# A nanobody against a VOC family protein

The target is a VOC family protein from an Actinomycetes bacterium.

Target sequence: MKLSTTQVWVRDQEEALSFWIDKVGFEVKEDVTIAELGNFRWLTVGPKGDDGTTIVLMAVPGQPVMDDATKSAVESLVAKGFATGLFFTTDDAQGEYDRLSAAGVEVLDKPMQQPYGLDFGFRDPSGNHYRVAQRSPIT

Starting nanobody, numbered sequentially along the chain: QVQLVESGGGLVQVGGSLRLSCVVSGSVTVLYRLGWYRQAPGKRREMVADIKRSGKTEYAGSVKGRFTISRDNAKKTSYLQMNNVKPEDTGVYYCRLESILDYWGQGTQVTVSS

This is the structural model for those sequences.
């Protein structure tokens, strides 16, 4: 068993797609619509040229999968940044911060030294929270 | 709603060449992994070749150096170039798209004759 895909809830799949492609600089990995499942759109993104684990940009479903109260609760947690977080690594945290900030991404604090390395956070348009870390150098 | 259609199968002489094509259509915009599998009578379906969106390829040991998989992402098409074919290459060749669902073509017959 191998982890192939991680999931984030998004309020709008096209909005999320534009963010990951145009702001973050990822590419579409899969985009398949399944009419038999009510036009369920399986939409995944990941780093350019990378064949590793992907992120599925999942719309929060309505009836019959979630009742209205459950859907609203999930959407509220996403908007507050408490639903799902992903952790990325980079060789250049300051460079990634500068690039994302210049693209208009909501970056949280400037890169700061942590026990595990230099890191910063950013948010997507749905409210999800992400961390990017430059690991401490290998001695 | 996603359909895979193989073409290019047929009769080929030992040592000859054949090119298989697989066109993917329907409600799919971006293809992740495309593969070719084959099945001889009385045997299980086996992997022949696999190509990721990046262009990275993998081959079964029995075909390495003789077969080449490729893809045209704009045409949603996978190709299998079969060179120096052997009698053991005879079988039904299936195109595969690996996604959230596992999609297969109907297969195309390849028969290697002496």
């Amino acid at each position: 068993m191998k982890l192939s895909t991680t999931q984030v809830w998004v309020r709008d799949q096209e909005e999320a797609l534009s963010f990951w492609i145009d702001k973050v600089g990822f590419e579409v990995k899969e985009d398949v619509t399944i009419a038999e499942l009510g036009n369920f759109r399986w939409l995944t993104v990941g780093p350019k040229g990378d064949d590793g684990t992907t992120i599925v940009l999942m719309a929060v479903p309505g009836q019959p999968v979630m009742d209205d109260a459950t859907k609203s609760a999930v959407e509220s947690l996403v908007a507050k940044g408490f639903a799902t977080g992903l952790f990325f690594t980079t060789d250049d945290a300051q460079g990634e911060y500068d690039r994302l900030s210049a693209a208009g991404v909501e970056v949280l604090d400037k890169p700061m030294q942590q026990p595990y390395g230099l890191d910063f956070g950013f948010r997507d348009p749905s409210g999800n929270h992400y961390r990017v870390a430059q690991r401490s150098p290998i001695t | 709603q996603v359909q895979l259609v193989e073409s290019g199968g047929g009769l080929v002489q030992v040592g000859g060449s054949l090119r298989l094509s697989c066109v993917v259509s329907g409600s799919v915009t971006v293809l992740y992994r495309l593969g070719w599998y084959r099945q001889a009578p009385g045997k299980r379906r086996e992997m022949v070749a696999d190509i990721k969106r990046s262009g990275k390829t993998e081959y079964a040991g029995s075909v390495k150096g003789r077969f080449t998989i490729s893809r045209d992402n704009a045409k949603k098409t996978s190709y299998l170039q079969m060179n120096n074919v052997k009698p053991e290459d005879t079988g039904v060749y299936y195109c595969r798209l690996e996604s959230i669902l596992d999609y297969w073509g109907q297969g195309t017959q390849v028969t290697v004759s002496s």

All structures and binding changes here come from a model's prediction for each variant, and none is measured.

## The binder's CDR1 and CDR2 loops

Problem: The starting design, our first reference, has no reliable pose from which to read contacts. What happens on changing binder serine 27 to tryptophan and serine 54 to arginine?

Solution: The variant is predicted to bind worse. Its placement is also uncertain, so contacts cannot explain the drop, and the reference stays.

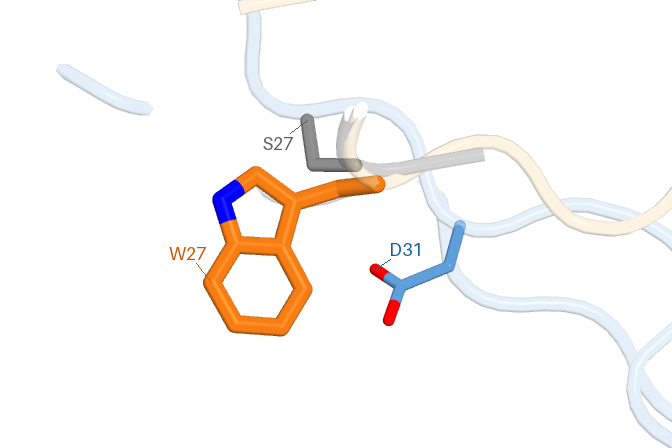
Serine 27 to tryptophan near target Asp31, with the old binder laid onto the new pose (old side chain gray, new one orange, target residues blue). Dashes in these pictures mark polar contacts in a single prediction; some don't hold up in repeat predictions, and the text doesn't count them.

Problem: What about changing binder serine 27 to glycine, which removes the side chain?

Solution: Predicted binding is about the same. The pose remains unsettled, and the replacement is not kept.

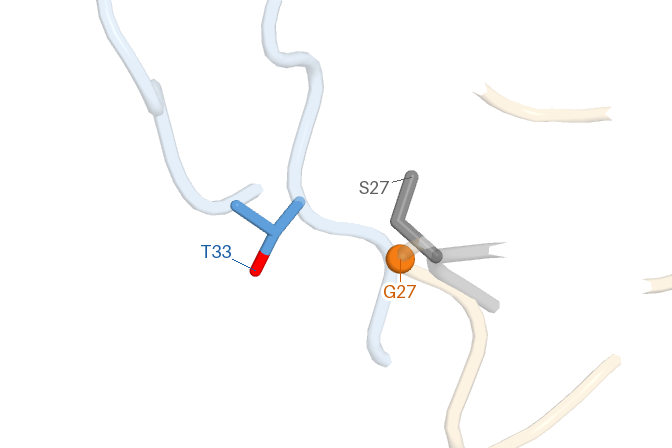
Serine 27 to glycine, with target Thr33.

Problem: Does changing binder threonine 29 to serine, another position without dependable contacts, make a difference?

Solution: The variant is predicted to bind much like the reference, which stays. Removing a methyl group leaves the placement uncertain.

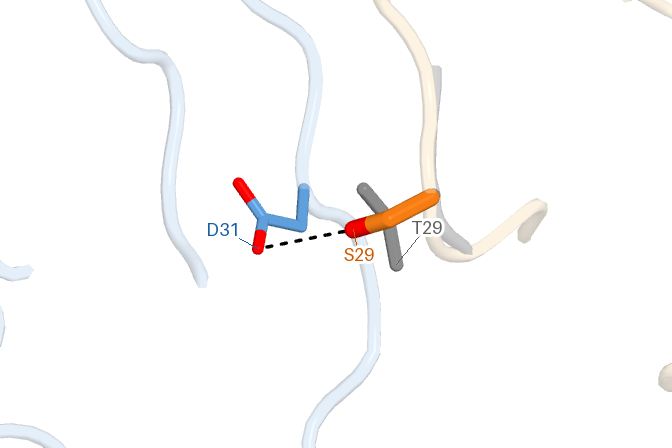
Threonine 29 to serine, with target Asp31.

Problem: Binder Tyr32, also in CDR1, likewise has no trustworthy contacts. What comes of changing tyrosine 32 to glycine?

Solution: This variant is predicted to bind far better and becomes the reference. A confident pose appears, with CDR1 along a target strand. Gly32 only grazes target Lys29 and Glu30, so the gain probably comes from removing a ring that obstructs this arrangement.

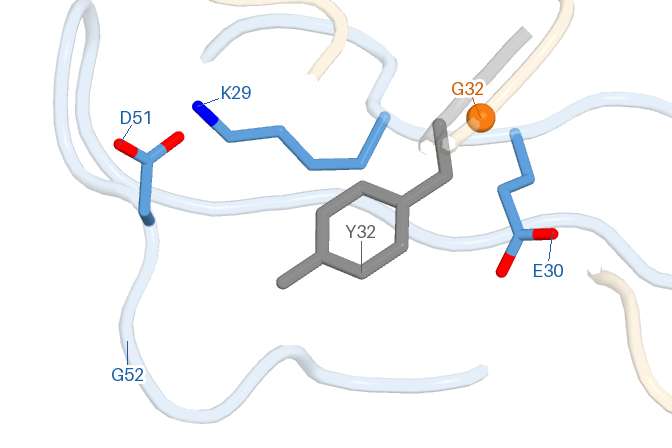
Tyrosine 32 to glycine, with target Lys29, Glu30, Asp51 and Gly52.

Problem: Binder Ser27 now rests on target Thr33 and hydrogen bonds to its backbone through both main chain and side chain. Binder Lys52 lies against target Asp51. What follows from changing serine 27 to leucine and lysine 52 to arginine?

Solution: Predicted binding hardly moves, and the reference stands. Leu27 loses the side-chain bond but keeps the backbone pairing and packing, while Arg52 still meets target Asp51 with a positive charge. The serine hydroxyl seems dispensable.

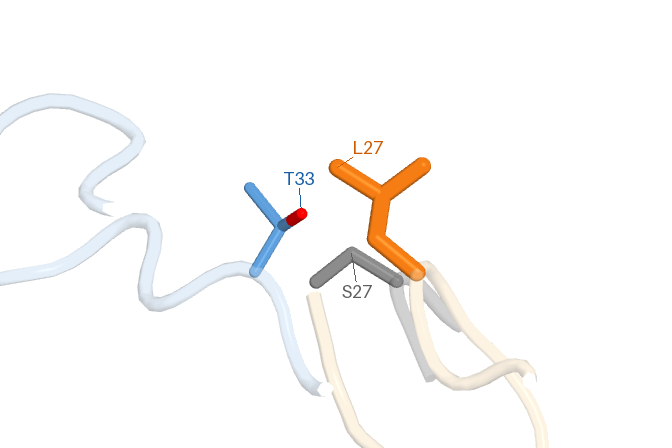
Serine 27 to leucine, with target Thr33.

## CDR3 alongside CDR1

Problem: In CDR3, binder Ile100 sits against target Ile34 and Trp42, while binder Ser27 holds target Thr33. How does changing isoleucine 100 to tyrosine and serine 27 to glycine play out?

Solution: The variant is predicted to bind better, and both replacements carry forward. Tyr100 keeps the old partners and also reaches target Leu37 and Phe40, while Gly27 retains only the backbone bond. An aromatic ring plausibly covers this hydrophobic patch more fully, although this variant cannot separate the two replacements.

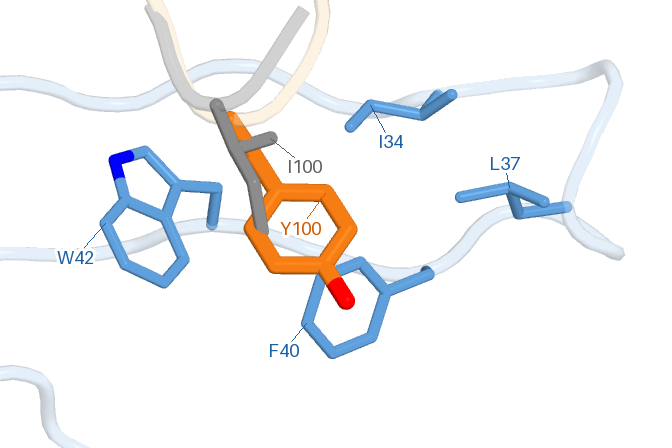
Isoleucine 100 to tyrosine, with target Ile34, Leu37, Phe40 and Trp42.

Problem: Binder Ser99 hydrogen bonds to target Glu30. What does changing serine 99 to threonine do?

Solution: Better binding is predicted, making this the reference. Thr99 keeps the bond, and binder Tyr103 now touches target Glu36 and hydrogen bonds to it. Threonine's branched side chain may steady CDR3 in a shape that helps its neighbors engage.

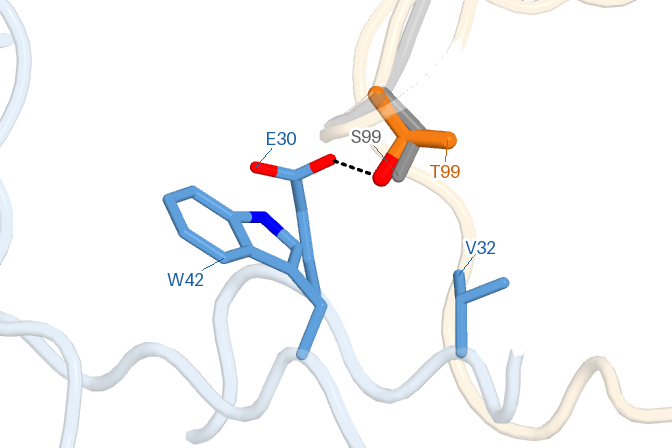
Serine 99 to threonine, with target Glu30, Val32 and Trp42.

Problem: Binder Gly32 brushes target Lys29 and Glu30, and binder Tyr103 has its hold on target Glu36. What is the effect of changing glycine 32 to tyrosine and tyrosine 103 to leucine?

Solution: The variant is predicted to bind far worse and is set aside. It no longer has a reliable pose. That echoes the earlier designs with Tyr32, but leucine's inability to make the side-chain bond to target Glu36 may also contribute.

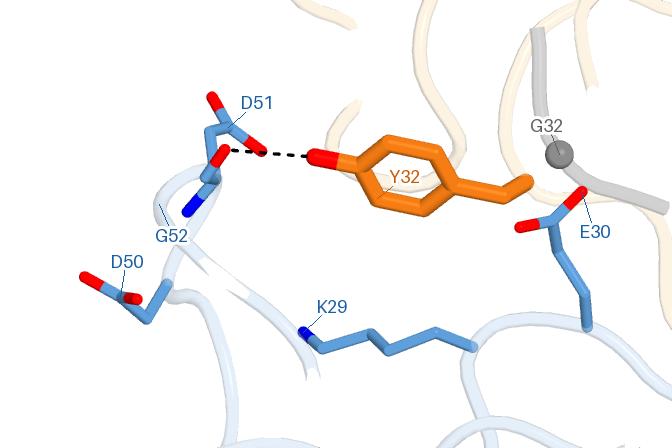
Glycine 32 to tyrosine, with target Lys29, Glu30, Asp50, Asp51 and Gly52.

Problem: Binder Gly27 pairs with the backbone of target Thr33, and binder Thr99 bonds to target Glu30. What if a variant changes glycine 27 to serine and threonine 99 to serine?

Solution: It is predicted to bind worse, so Gly27 and Thr99 stay. Ser27 regains its extra contacts with target Thr33, and Ser99 keeps its bond. However, binder Leu101 loses touch with target Glu36 and Leu37, and binder Tyr103 loses its bond to that glutamate. This fits the idea that Thr99 organizes CDR3.

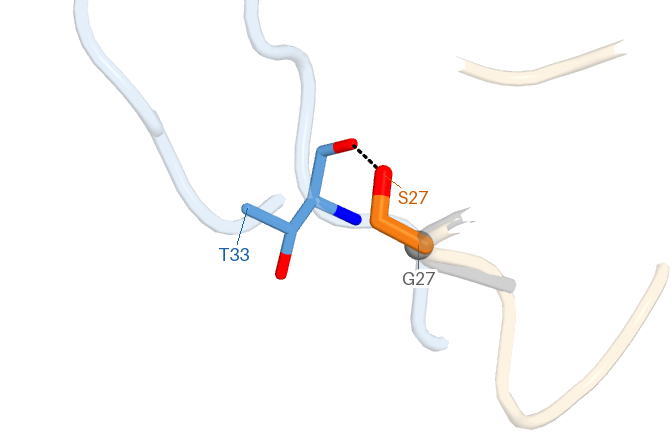
Glycine 27 to serine, with target Thr33.

## The target strand and its neighboring loops

Problem: Binder Val30 nestles against target Val28, Glu30 and Asp31, pairing with the backbone of the last. How does changing valine 30 to glutamate fare?

Solution: Far worse binding is predicted, and Val30 stays. The glutamate keeps the same contacts, while binder Arg53 gains target Lys29 and binder Leu101 loses target Leu37. The likely cost is a negative charge beside two acidic target residues, perhaps compounded by losing valine's preference for a strand shape.

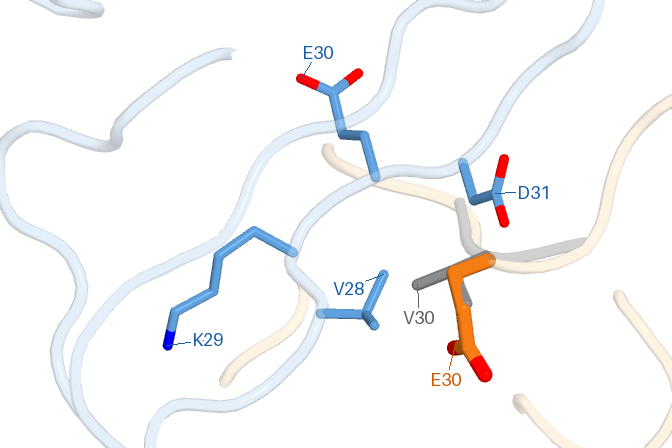
Valine 30 to glutamate, with target Val28, Lys29, Glu30 and Asp31.

Problem: Binder Leu31 just reaches target Lys29, and binder Lys52 leans on target Asp51. What results from changing leucine 31 to tyrosine and lysine 52 to alanine?

Solution: With this pair the nanobody is predicted to bind far worse, and the reference holds. The pose becomes uncertain. A ring at 31 might crowd the strand, and alanine removes a positive charge near target Asp51, but neither replacement is tested alone.

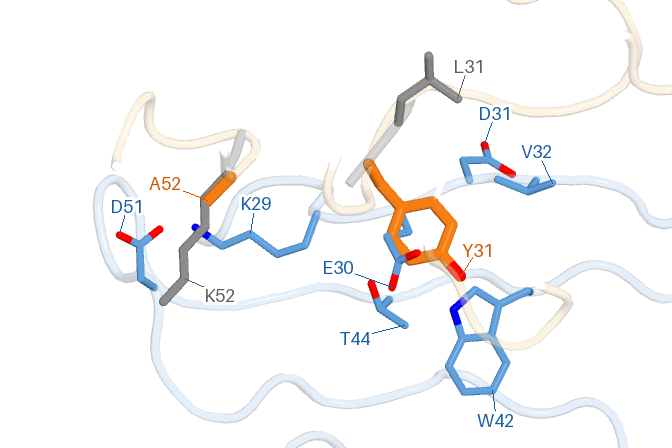
Leucine 31 to tyrosine and lysine 52 to alanine, laid onto the earlier design's pose, with target Lys29 through Val32, Trp42, Thr44 and Asp51.

Problem: Binder Leu101 contacts target Ile34, Glu36 and Leu37. How does that surface respond to changing leucine 101 to phenylalanine?

Solution: The variant is predicted to bind far worse, so Leu101 remains. Phe101 touches target Ile34 and Trp42, leaving the loop residues behind. Binder Tyr100 loses target Leu37 and Phe40, and binder Thr99 trades its bond to target Glu30 for simple contact. The rigid ring appears to displace CDR3, and new contacts from binder Arg53 to target Val28 and Lys29 do not compensate.

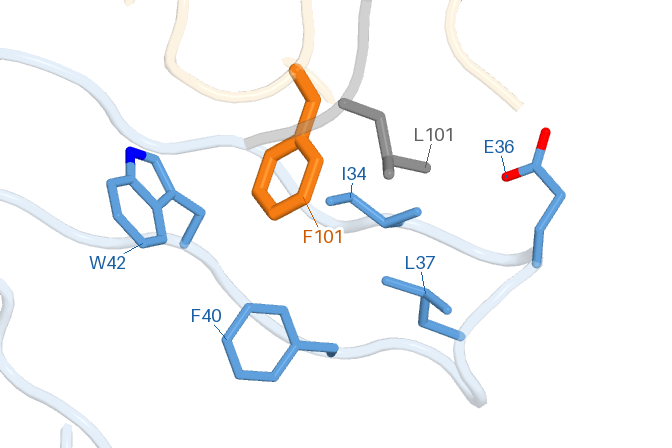
Leucine 101 to phenylalanine, with target Ile34, Glu36, Leu37, Phe40 and Trp42.

Problem: Binder Leu31 and Gly32 both skim target Lys29, and the glycine also skims target Glu30. What happens on changing leucine 31 to isoleucine and glycine 32 to aspartate?

Solution: This variant is predicted to bind better and takes over as the reference. Ile31 lightly touches target Lys29 and Val32, while Asp32 settles against target Glu30. Contact between two acids does not readily explain a gain, though either replacement might stiffen CDR1 usefully. Position 32 evidently has room for a short side chain.

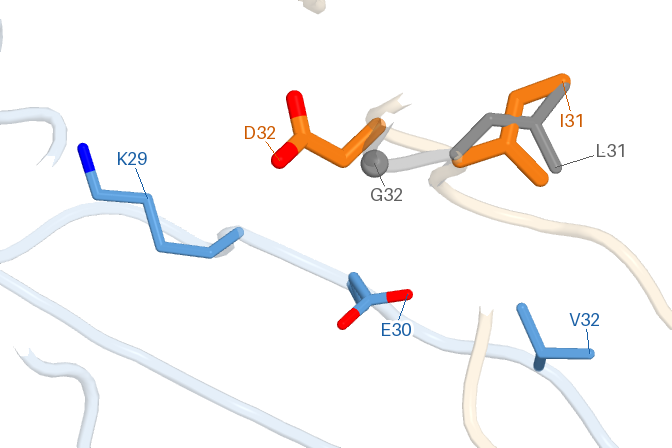
Glycine 32 to aspartate and leucine 31 to isoleucine, with target Lys29, Glu30 and Val32.

## Around target Val32 and Trp42

Problem: The binder's Val28 rests on target Val32. What does changing valine 28 to glutamate bring?

Solution: The prediction is for worse binding, and the reference is unchanged. Glu28 still touches target Val32, but a charged group is probably a poorer partner for that nonpolar side chain, especially with target Asp31 nearby.

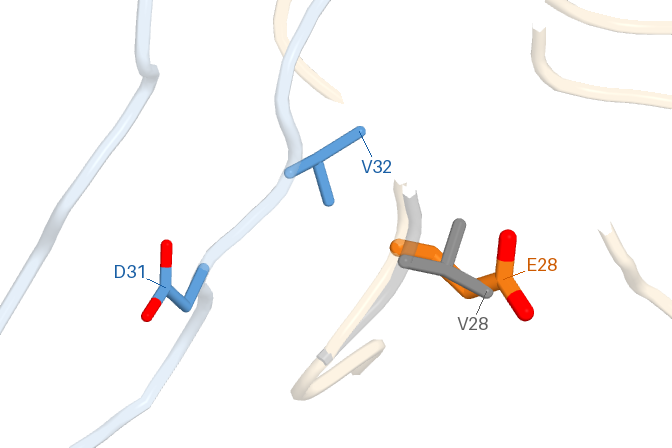
Valine 28 to glutamate, with target Asp31 and Val32.

Problem: With binder Val28 on target Val32 and binder Lys52 on target Asp51, what about changing valine 28 to serine and lysine 52 to methionine?

Solution: The variant is predicted to bind worse, and neither replacement is kept. Ser28 still meets target Val32, but Met52 finds no consistent partner. Binder Thr29 exchanges packing against target Asp31 for additional hydrogen bonds. Reduced nonpolar contact at 28, the lost charge at 52, or both could be responsible.

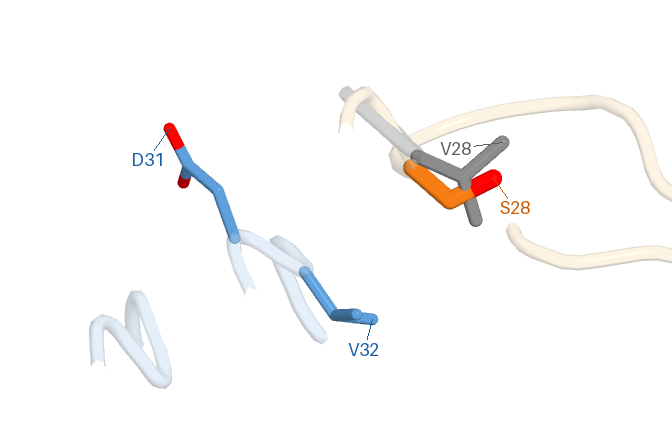
Valine 28 to serine, with target Asp31 and Val32.

Problem: Binder Tyr100 lies across target Leu37, Phe40 and Trp42. What is the result of changing tyrosine 100 to glutamine?

Solution: The nanobody is predicted to bind far worse, so Tyr100 stays. Gln100 touches target Ile34 and Trp42 but misses Leu37 and Phe40, and binder Tyr103 loses contact with target Ile34. A flexible polar amide seems a poor substitute for a broad ring on this greasy surface.

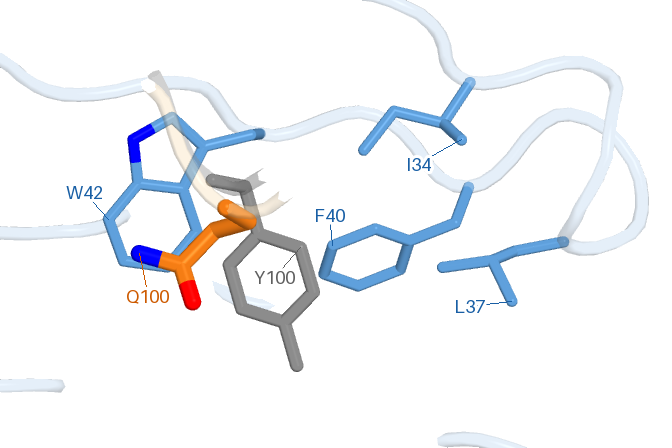
Tyrosine 100 to glutamine, with target Ile34, Leu37, Phe40 and Trp42.

## The whole interface

The best design changes serine 27 to glycine, leucine 31 to isoleucine, tyrosine 32 to aspartate, serine 99 to threonine and isoleucine 100 to tyrosine. It has a confidently modelled interface and is predicted to bind far better than the start.

Final sequence: QVQLVESGGGLVQVGGSLRLSCVVSGGVTVIDRLGWYRQAPGKRREMVADIKRSGKTEYAGSVKGRFTISRDNAKKTSYLQMNNVKPEDTGVYYCRLETYLDYWGQGTQVTVSS

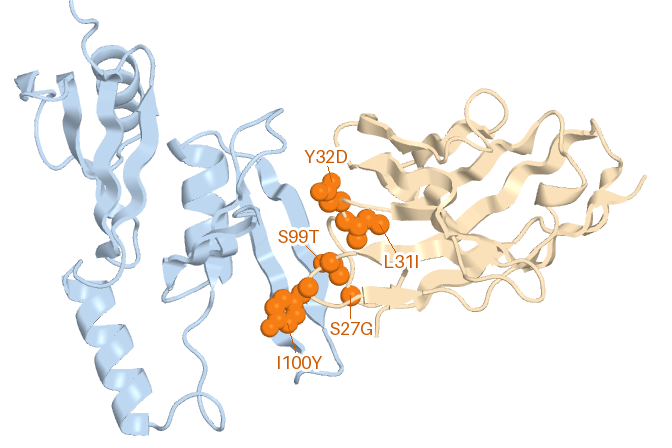
The final complex, with the target pale blue, the binder pale orange and side chains that differ from the start as orange spheres.

The predictions favor a CDR1 that pairs with the target's strand through backbone hydrogen bonds, from binder Gly27 to target Thr33 and from binder Thr29 and Val30 to target Asp31. Valines suit binder positions 28 and 30, and position 32 does best when small, as glycine or as aspartate together with Ile31. In CDR2, binder Lys52 and Ser54 meet target Asp51, and a positive charge at 52 looks worth keeping, though it is never changed alone.

In CDR3, the predictions favor threonine at 99 bonding to target Glu30, and an aromatic tyrosine at 100 over target Leu37, Phe40 and Trp42. Binder Leu101 and Tyr103 cover target Ile34 and the adjoining loop, with the tyrosine bonding to target Glu36. They argue against bulky rings at binder positions 32 and 101 (and possibly 31), glutamate at 28 or 30, and a polar amide in place of the ring at 100.